The starting design was an antibody Fv, a paired heavy and light variable domain, that lay across the helices of a bacterial four helix bundle protein. All structures and outcomes described here are predictions from a structural model and have not been verified by measurement.

Target sequence: MSNFRNLQIWQKSMTLTTNIYIATKNFPKEEIFTLTSQIRRSSISIPSNIAEGFGRDSNKEYLRFLNVSIASLFELQTQLEIGKNIEYLTELEFNKIYEDTRELERMLVSFIKKIKERD

Starting design: VH: EVQLVQSGAEVKKPGSSVKVSCKASGGTFRYYAFSWVRQAPGQGLEWMGAINPLFGTTNYAQKFQGRVTITADESTSTAYMELSSLRSEDTAVYYCARSAGLSSWLEYWGQGTLVTVSS VL: NFMLTQPHSVSESPGKTVTISCTRSSGDIEDSTVQWYQQRPGSAPTTVIYEGTKRPSGVPDRFSGSIDSSSNSASLTISGLKTEDEADYYCQSADYFDNIIIFGGGTKLTVL

The two are predicted to dock like this:
């Protein structure tokens, strides 16, 4: 009865997405359809692609979706730094979330290495 | 003021079970993972397993799979570890430890619970 | 899963510097963060280093951590060694694929 909910990378990416929604809650309203939506879309994409890759039949397809998750994570990191540079996030808020994204990055890279080794 | 307060020492006979509690304060309980780590006299630290209350998931070290059950009760902010089919080599101090949901760092530790298994 | 190997014991004189190694047997040391815990007799472990190099509030800056990818290891360095530093030290990492936490075997530090 394997399911993607038991993957630590999925669980932690879900928590990161929640924290992104909280951190962007007070962004200026003019950003609703720009930076705010872009950050939130990037964050959602991470756990979504982990779950979708889990459902694929081959390691090659699994890796393709996991690579999309990493790409979305890099996009999120970029958008968070933009948010800090234009002062929508304080230095303290940015540092906390950014370190969370770095830990998830290490986890995803480690997970991908393990999947490649099974090949 | 994060505190993890564990239940008191126990003396058990071989073949019985023990259930140790860990009451947590500080923060919102479901956002943290709770690990159980034991230490036999004169020995090193041994991770037994953890629970993530947010997703209701548990992970166990292979050595304890089938003998250990980790649960949590959010209404009382308490994690539990139950070890069954006790043997003399299960004599140890049992610690609970808390980590943030994205971290593998066991940041806060309970005081430890001595479980002695003797006939 | 991988193992973390530490020396069983190290000793050094007060005022000197000691380094405790933690070598990962397979995979890369950089694949996950490394924590270091100090444990005095009869007490729960406490953190001296987290995420490879960071100190929690209250830990003296004479405690430092490092990662060496070429030797696949982490190190805890204690400079200006004090008799109160005499304790057991454990490194800890995680295997994110198998979703487990792994401790090193521990190192007894003696301050002569």
């Amino acid at each position: 009865m394997s399911n993607f909910r038991n993957l630590q990378i999925w669980q932690k990416s879900m928590t990161l997405t929640t924290n992104i929604y909280i951190a962007t809650k007070n962004f200026p309203k003019e950003e609703i359809f720009t930076l705010t939506s872009q950050i939130r879309r990037s964050s959602i994409s991470i756990p979504s692609n982990i779950a979708e890759g889990f459902g694929r039949d081959s390691n090659k397809e699994y890796l393709r979706f996991l690579n999309v998750s990493i790409a979305s994570l890099f996009e999120l990191q970029t958008q968070l730094e933009i948010g800090k540079n234009i002062e929508y996030l304080t230095e303290l808020e940015f540092n906390k979330i950014y370190e969370d994204t770095r830990e998830l990055e290490r986890m995803l890279v480690s997970f991908i290495k393990k999947i490649k080794e099974r090949d | 003021e994060v505190q993890l307060v564990q239940s008191g020492a126990e003396v058990k006979k071989p073949g019985s079970s023990v259930k140790v509690s860990c009451k947590a304060s500080g923060g919102t309980f479901r956002y943290y993972a709770f690990s159980w780590v034991r230490q036999a006299p004169g020995q090193g630290l041994e991770w037994m397993g953890a629970i993530n209350p947010l997703f209701g998931t548990t992970n166990y070290a292979q050595k304890f799979q089938g003998r250990v059950t980790i649960t949590a009760d959010e209404s009382t902010s308490t994690a539990y570890m139950e070890l069954s089919s006790l043997r003399s080599e299960d004599t140890a101090v049992y610690y609970c430890a808390r980590s943030a949901g994205l971290s593998s760092w066991l940041e806060y530790w309970g005081q430890g619970t001595l479980v002695t298994v003797s006939s | 899963n991988f193992m973390l190997t530490q020396p069983h014991s190290v000793s050094e004189s007060p005022g000197k510097t000691v380094t405790i190694s933690c070598t990962r047997s397979s995979g890369d040391i950089e694949d996950s963060t490394v924590q270091w815990y100090q444990q005095r007799p009869g007490s729960a472990p406490t953190t001296v280093i987290y995420e490879g190099t960071k100190r929690p509030s209250g830990v003296p800056d004479r405690f430092s951590g490092s990662i060496d990818s070429s030797s696949n290891s982490a190190s805890l360095t204690i400079s200006g060694l004090k008799t109160e530093d005499e304790a057991d030290y454990y490194c800890q990492s995680a295997d994110y694929f198998d979703n487990i936490i792994i401790f090193g075997g521990g190192t007894k530090l003696t301050v002569l």

Residues are numbered sequentially along each chain, not by an antibody scheme, and those marked heavy or light belong to the binder.

The heavy chain mainly covered the target's N-terminal helix. In CDR-H2, heavy F55 rested against target W10, Q11 and M14 and made a backbone hydrogen bond to target R5, while heavy T57 hydrogen bonded to target Q11. In CDR-H3, heavy L102 lay among target K12, T15 and D100.

The light chain mainly faced the C-terminal part of the target. Light Y96 and F97 laid their rings along the stretch from target E103 to I115, and light N99 reached across to target Q8. Salt bridges joined light D28 and D31 to target K113, light D95 to target K114, and light K54 to target E99. Light E51 sat near the like charges of target E99 and E103.

## Variant 1: heavy N52S

The substitution N52S shortened a polar side chain in CDR-H2, where the asparagine had only grazed target Q11. Following this change, the binder was predicted to bind the target more strongly, and the variant became the working design.

Serine made the same marginal contact, but a backbone hydrogen bond appeared elsewhere, between heavy S103 and target K12. The benefit was therefore probably indirect, perhaps a small shift in how the heavy loops settled on the helix.

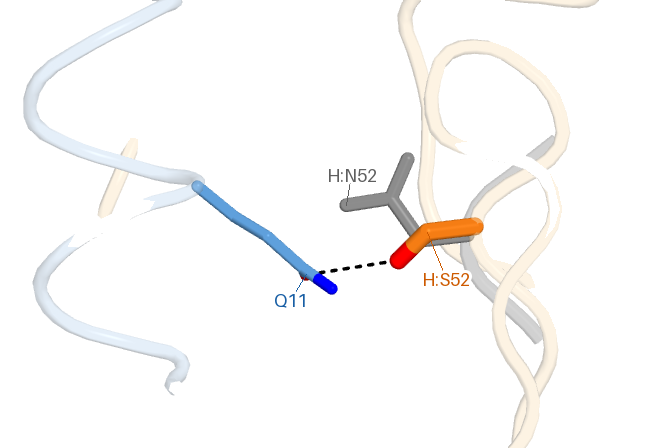
Heavy N52S is shown near target Q11, with the old side chain in gray, the new one in orange and the target residue in blue. Only one of the repeated predictions is pictured each time, with dashes for its possible hydrogen bonds; some don't hold up in repeat predictions, and the text doesn't count them.

## Variant 2: light Y96N

Light Y96, in CDR-L3, hydrogen bonded to target E103 and leaned on target M107. Replacing it with asparagine gave what was likely a poorer binder than the working design.

Asparagine kept the contact with target M107 but not the hydrogen bond. The bond from heavy S103 to target K12 and the salt bridge from light K54 to target E99 also disappeared. Tyrosine holds its hydroxyl at the end of a long, rigid ring, and the shorter amide probably could not span the same distance.

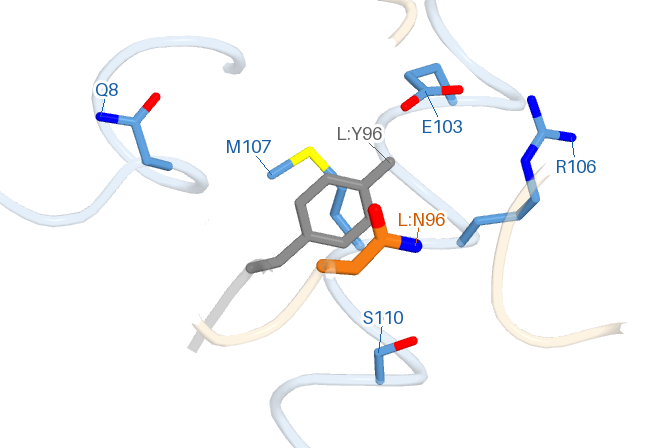
Light Y96N is shown with target E103, R106, M107 and S110.

## Variant 3: heavy L102F

L102F put an aromatic ring in CDR-H3, where leucine had nestled against target K12, T15, D100 and E103 and made a backbone hydrogen bond to that lysine. Relative to the working design, the substitution made the modelled interaction weaker.

Phenylalanine retained the backbone bond and reached target N19, but it lost touch with target E103, and neighboring heavy S103 lost its bond to target K12. The broad, flat ring may have fitted between the helices less well than leucine, disturbing the loop.

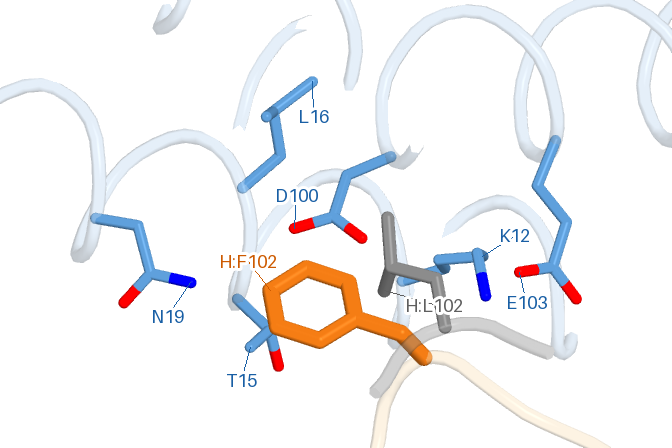
Heavy L102F is shown among target K12, T15, L16, N19, D100 and E103.

## Variant 4: heavy N59H

Heavy N59, in CDR-H2, had no consistent contact with the target and was changed to histidine. Against the working design, the N59H variant lost on predicted affinity.

Histidine brushed target N6, while heavy F55 lost its backbone bond to target R5, heavy T57 lost contact with the same arginine, and heavy S103 lost its bond to target K12. Making room for the ring apparently cost more than the faint new contact returned.

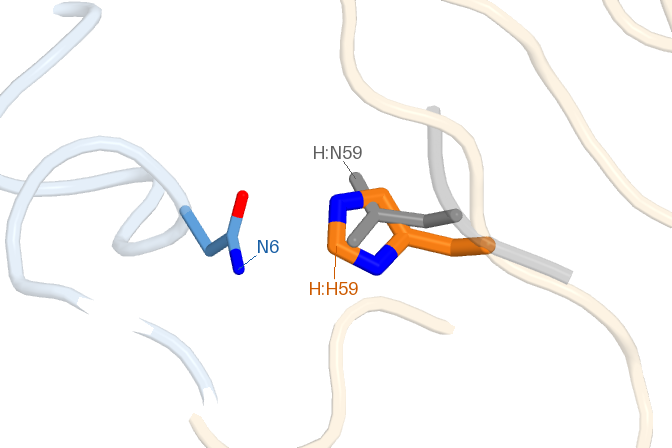
Heavy N59H is shown beside target N6.

## Variant 5: light F97I

Light F97, in CDR-L3, lay against target F111, K114, I115 and R118. F97I exchanged its ring for a smaller, branched hydrocarbon. The predicted outlook for binding was strongly negative.

Isoleucine still met target F111 and K114 but fell short of I115 and R118. Heavy T57 also lost contact with target N6, and heavy S103 its bond to target K12. Hydrophobic character alone seemed insufficient: this patch, which includes the long stems of lysine and arginine, probably needed the breadth of a ring to cover it.

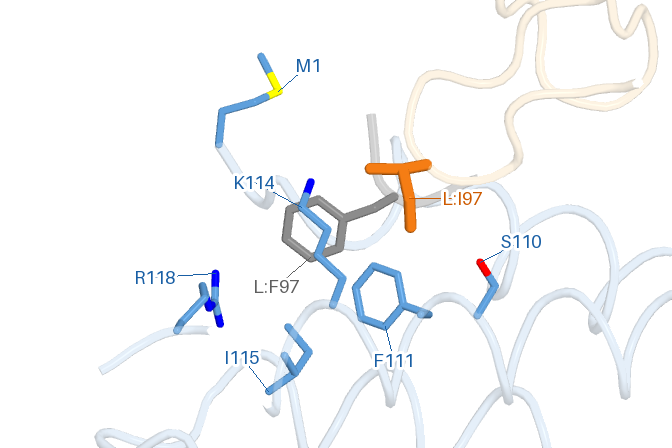
Light F97I is shown with target S110, F111, K114, I115 and R118.

## Variant 6: heavy S52I

S52I placed a branched, nonpolar side chain where heavy S52 had lightly touched target Q11. With this substitution the binder was predicted to bind more strongly, and the variant became the new working design.

Isoleucine itself still only skimmed target Q11. In CDR-H1, however, heavy Y31 now rested on target T15 and heavy Y32 hydrogen bonded to target N19, while in CDR-H3 heavy L102 added a backbone bond to target D100. In exchange, heavy F55 gave up its bond to target R5, and heavy T57 its contacts with target R5 and N6. Isoleucine may have altered the packing among the heavy loops, shifting their grip farther along the helix.

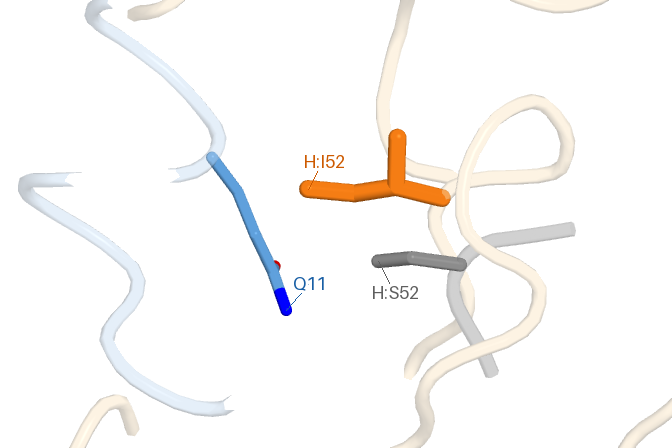
Heavy S52I is shown beside target Q11.

## Variant 7: heavy N59H

N59H was next made in the design carrying heavy I52, where heavy N59 just reached target Q8. The result was likely a poorer binder than the working design.

This time histidine sat against target N6, and no losses appeared elsewhere, so the contacts did not explain the decline. Asparagine was favored over histidine in both backgrounds.

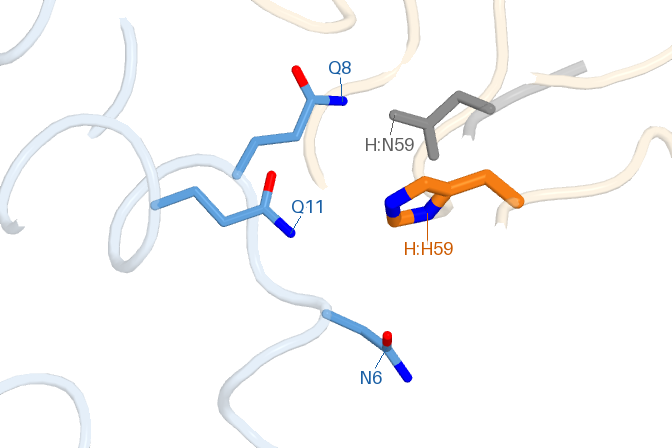
Heavy N59H is shown with target N6, Q8 and Q11.

## Variant 8: heavy L102K

Heavy L102 now contacted target K12, T15 and D100, with backbone hydrogen bonds to the lysine and the aspartate. L102K introduced a positive charge there. Relative to the working design, it made the computed interaction far weaker.

The variant could not be placed reliably on the target, so its contacts were unknown. Although target D100 offered an opposite charge, target K12 offered a like one. Stripping water from a lysine in a site that had held leucine was probably costly as well.

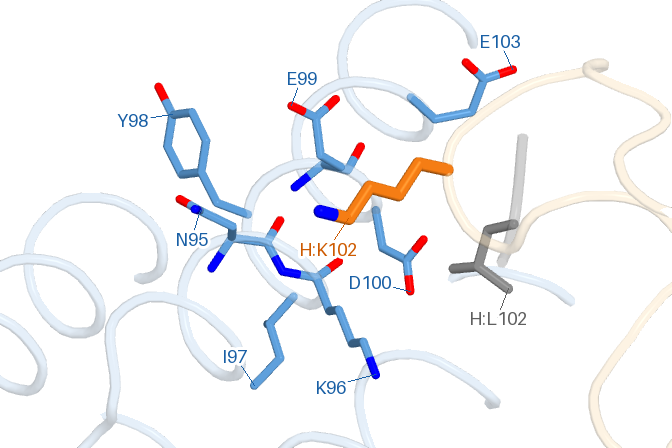
Heavy L102K, laid onto the earlier design's pose, is shown with target K96, I97, E99, D100 and E103.

## Variant 9: light D28N

Light D28, in CDR-L1, formed a salt bridge with target K113, and D28N removed its charge while preserving its shape. Against the working design, the variant roughly tied on predicted affinity and was not carried forward.

Asparagine kept only a glancing contact with the lysine. The bridge may have been worth little because water competes for such pairs, or because light D31 could pair with the same residue.

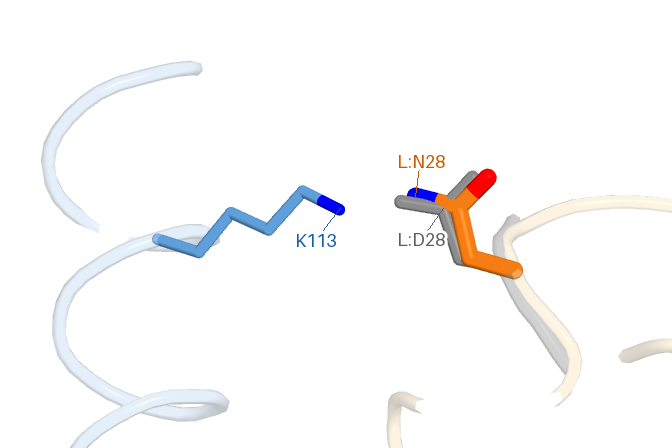
Light D28N is shown beside target K113.

## Variant 10: heavy Y31F

Y31F removed the hydroxyl from a CDR-H1 tyrosine that rested on target T15 and T18. The outlook for binding was likely neutral, and the working design kept tyrosine.

Phenylalanine touched the same threonines. This suggested that the ring supplied the contact and the hydroxyl added little.

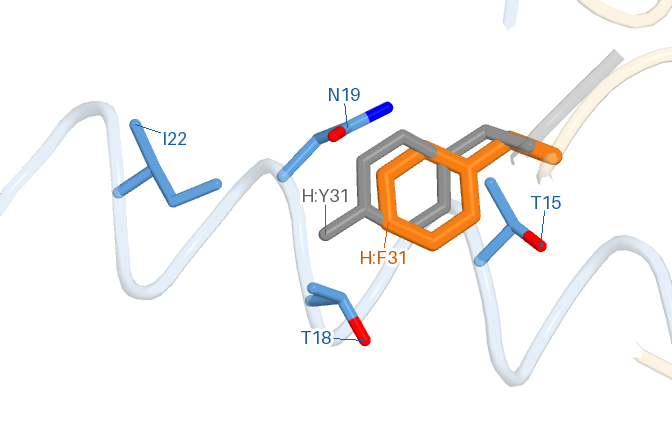
Heavy Y31F is shown with target T15, T18, N19 and I22.

## Variant 11: heavy G101Y

Heavy G101, in CDR-H3, made only a faint contact with target D100, and G101Y gave it a large aromatic side chain. Following the substitution, the binder was predicted to bind far more weakly.

No dependable bound arrangement emerged. Glycine takes up little room and permits backbone angles that other residues resist, so tyrosine may have collided with the target or distorted the loop that presented heavy L102.

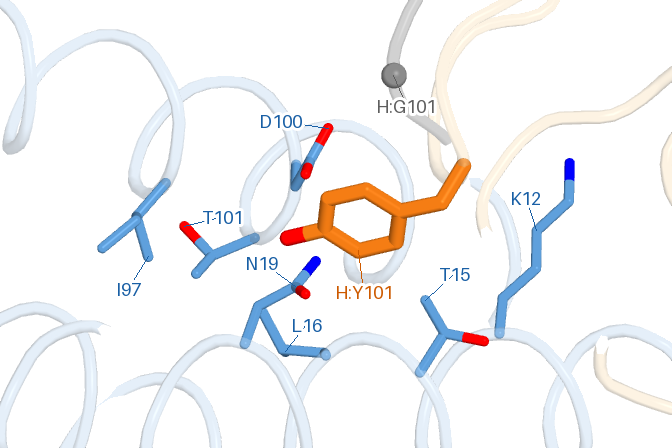
Heavy G101Y, laid onto the earlier design's pose, is shown with target K12, T15, L16, N19 and D100.

## Variant 12: light T33N

Light T33, in CDR-L1, sat against target R106. Exchanging it for the longer asparagine likely gave a poorer binder than the working design.

Asparagine preserved that contact and added a hydrogen bond to target E103, so the contacts alone did not account for the result. A new hydrogen bond need not be a net gain, since both partners must first give up bonds to water.

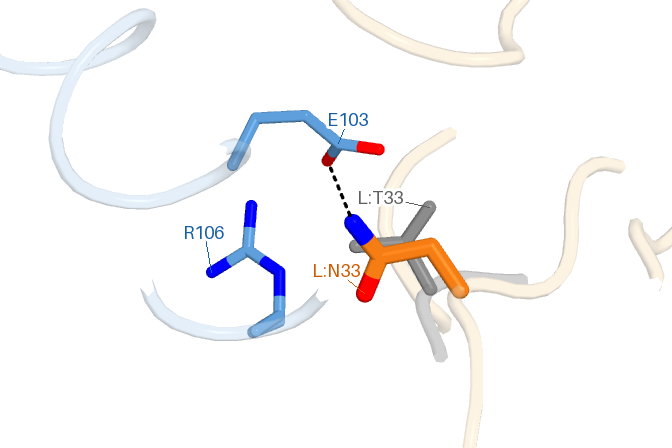
Light T33N is shown with target E103 and R106.

## Variant 13: light N99E

N99E put a longer, acidic side chain in CDR-L3, where light N99 lay against target Q8, by now without a hydrogen bond. Relative to the working design, the substitution made the predicted interaction stronger, and it was carried forward.

Glutamate kept the contact and hydrogen bonded to the backbone of target Q8. Heavy N59 also gained a hydrogen bond to that residue. Target Q8 lies near the start of a helix, where backbone amides often lack partners, and a carboxylate with extra reach was plausibly well suited to meet one.

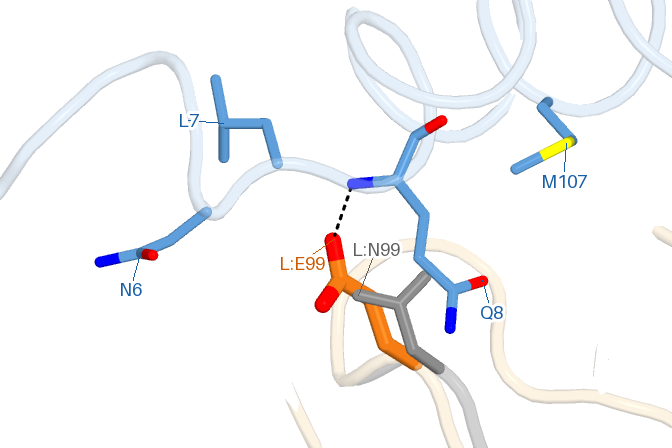
Light N99E is shown with target N6, L7, Q8 and M107.

## Variant 14: heavy I52A

I52A trimmed heavy I52, which only grazed target Q11, to a methyl group. Against the working design, the variant lost heavily on predicted affinity.

Alanine made the same slight contact, but heavy Y31 came away from target T15 and T18, and heavy Y32 lost its bond to target N19. These losses undid the CDR-H1 gains that had accompanied S52I, supporting the inference that isoleucine helped position that loop. Size alone could not explain this position, because serine had been favored over the larger asparagine; shape and polarity probably mattered too.

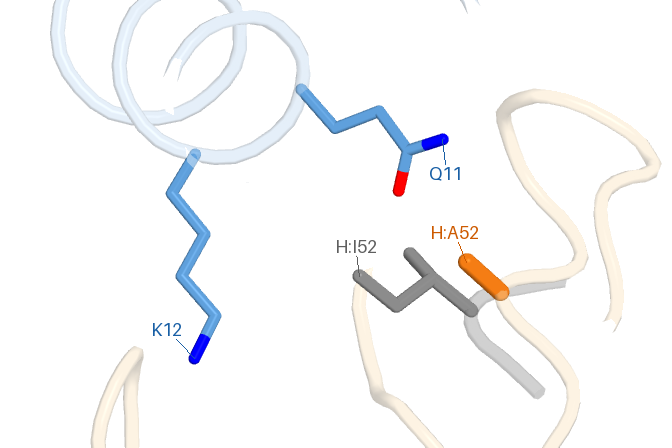
Heavy I52A is shown with target Q11 and K12.

## The final design and the target's preferences

The best design overall was variant 13. It differed from the start by heavy N52I, reached by way of serine, and light N99E. It was predicted to bind far better than the starting design, and its interface was modelled with confidence.

Final design: VH: EVQLVQSGAEVKKPGSSVKVSCKASGGTFRYYAFSWVRQAPGQGLEWMGAIIPLFGTTNYAQKFQGRVTITADESTSTAYMELSSLRSEDTAVYYCARSAGLSSWLEYWGQGTLVTVSS VL: NFMLTQPHSVSESPGKTVTISCTRSSGDIEDSTVQWYQQRPGSAPTTVIYEGTKRPSGVPDRFSGSIDSSSNSASLTISGLKTEDEADYYCQSADYFDEIIIFGGGTKLTVL

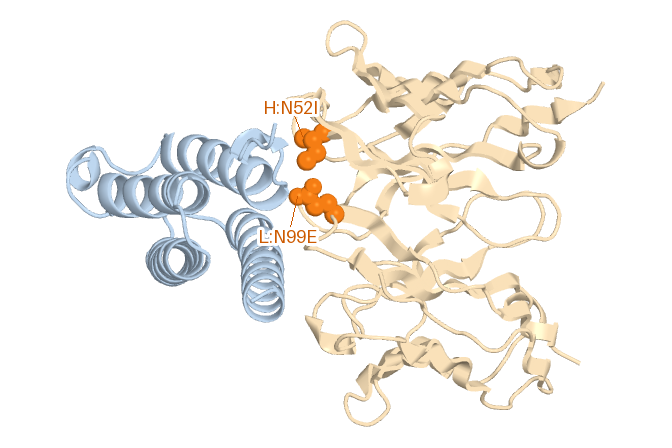
The whole final complex is shown with the target in pale blue, the binder in pale orange, and the side chains changed by heavy N52I and light N99E as orange spheres.

The predictions favored a binder that engaged the target's N-terminal and C-terminal helices together. Between them, CDR-H3 did best with glycine at heavy 101 and leucine at heavy 102. Along the C-terminal helix, the preferred side chains were aromatic: tyrosine at light 96 for target E103 and M107, and phenylalanine at light 97 for the patch around target F111. At target Q8, the favored partners were glutamate at light 99 and asparagine at heavy 59. Isoleucine was the best residue tried at heavy 52, apparently because it helped heavy Y31 and Y32 meet target T15, T18 and N19.

The charge of light D28 and the hydroxyl of heavy Y31 each appeared dispensable. The predictions argued against histidine at heavy 59, phenylalanine at heavy 102, and asparagine at light 33 or 96. They argued most strongly against a bulky ring at heavy 101, a positive charge at heavy 102, loss of the ring at light 97, and cutting heavy 52 back to alanine.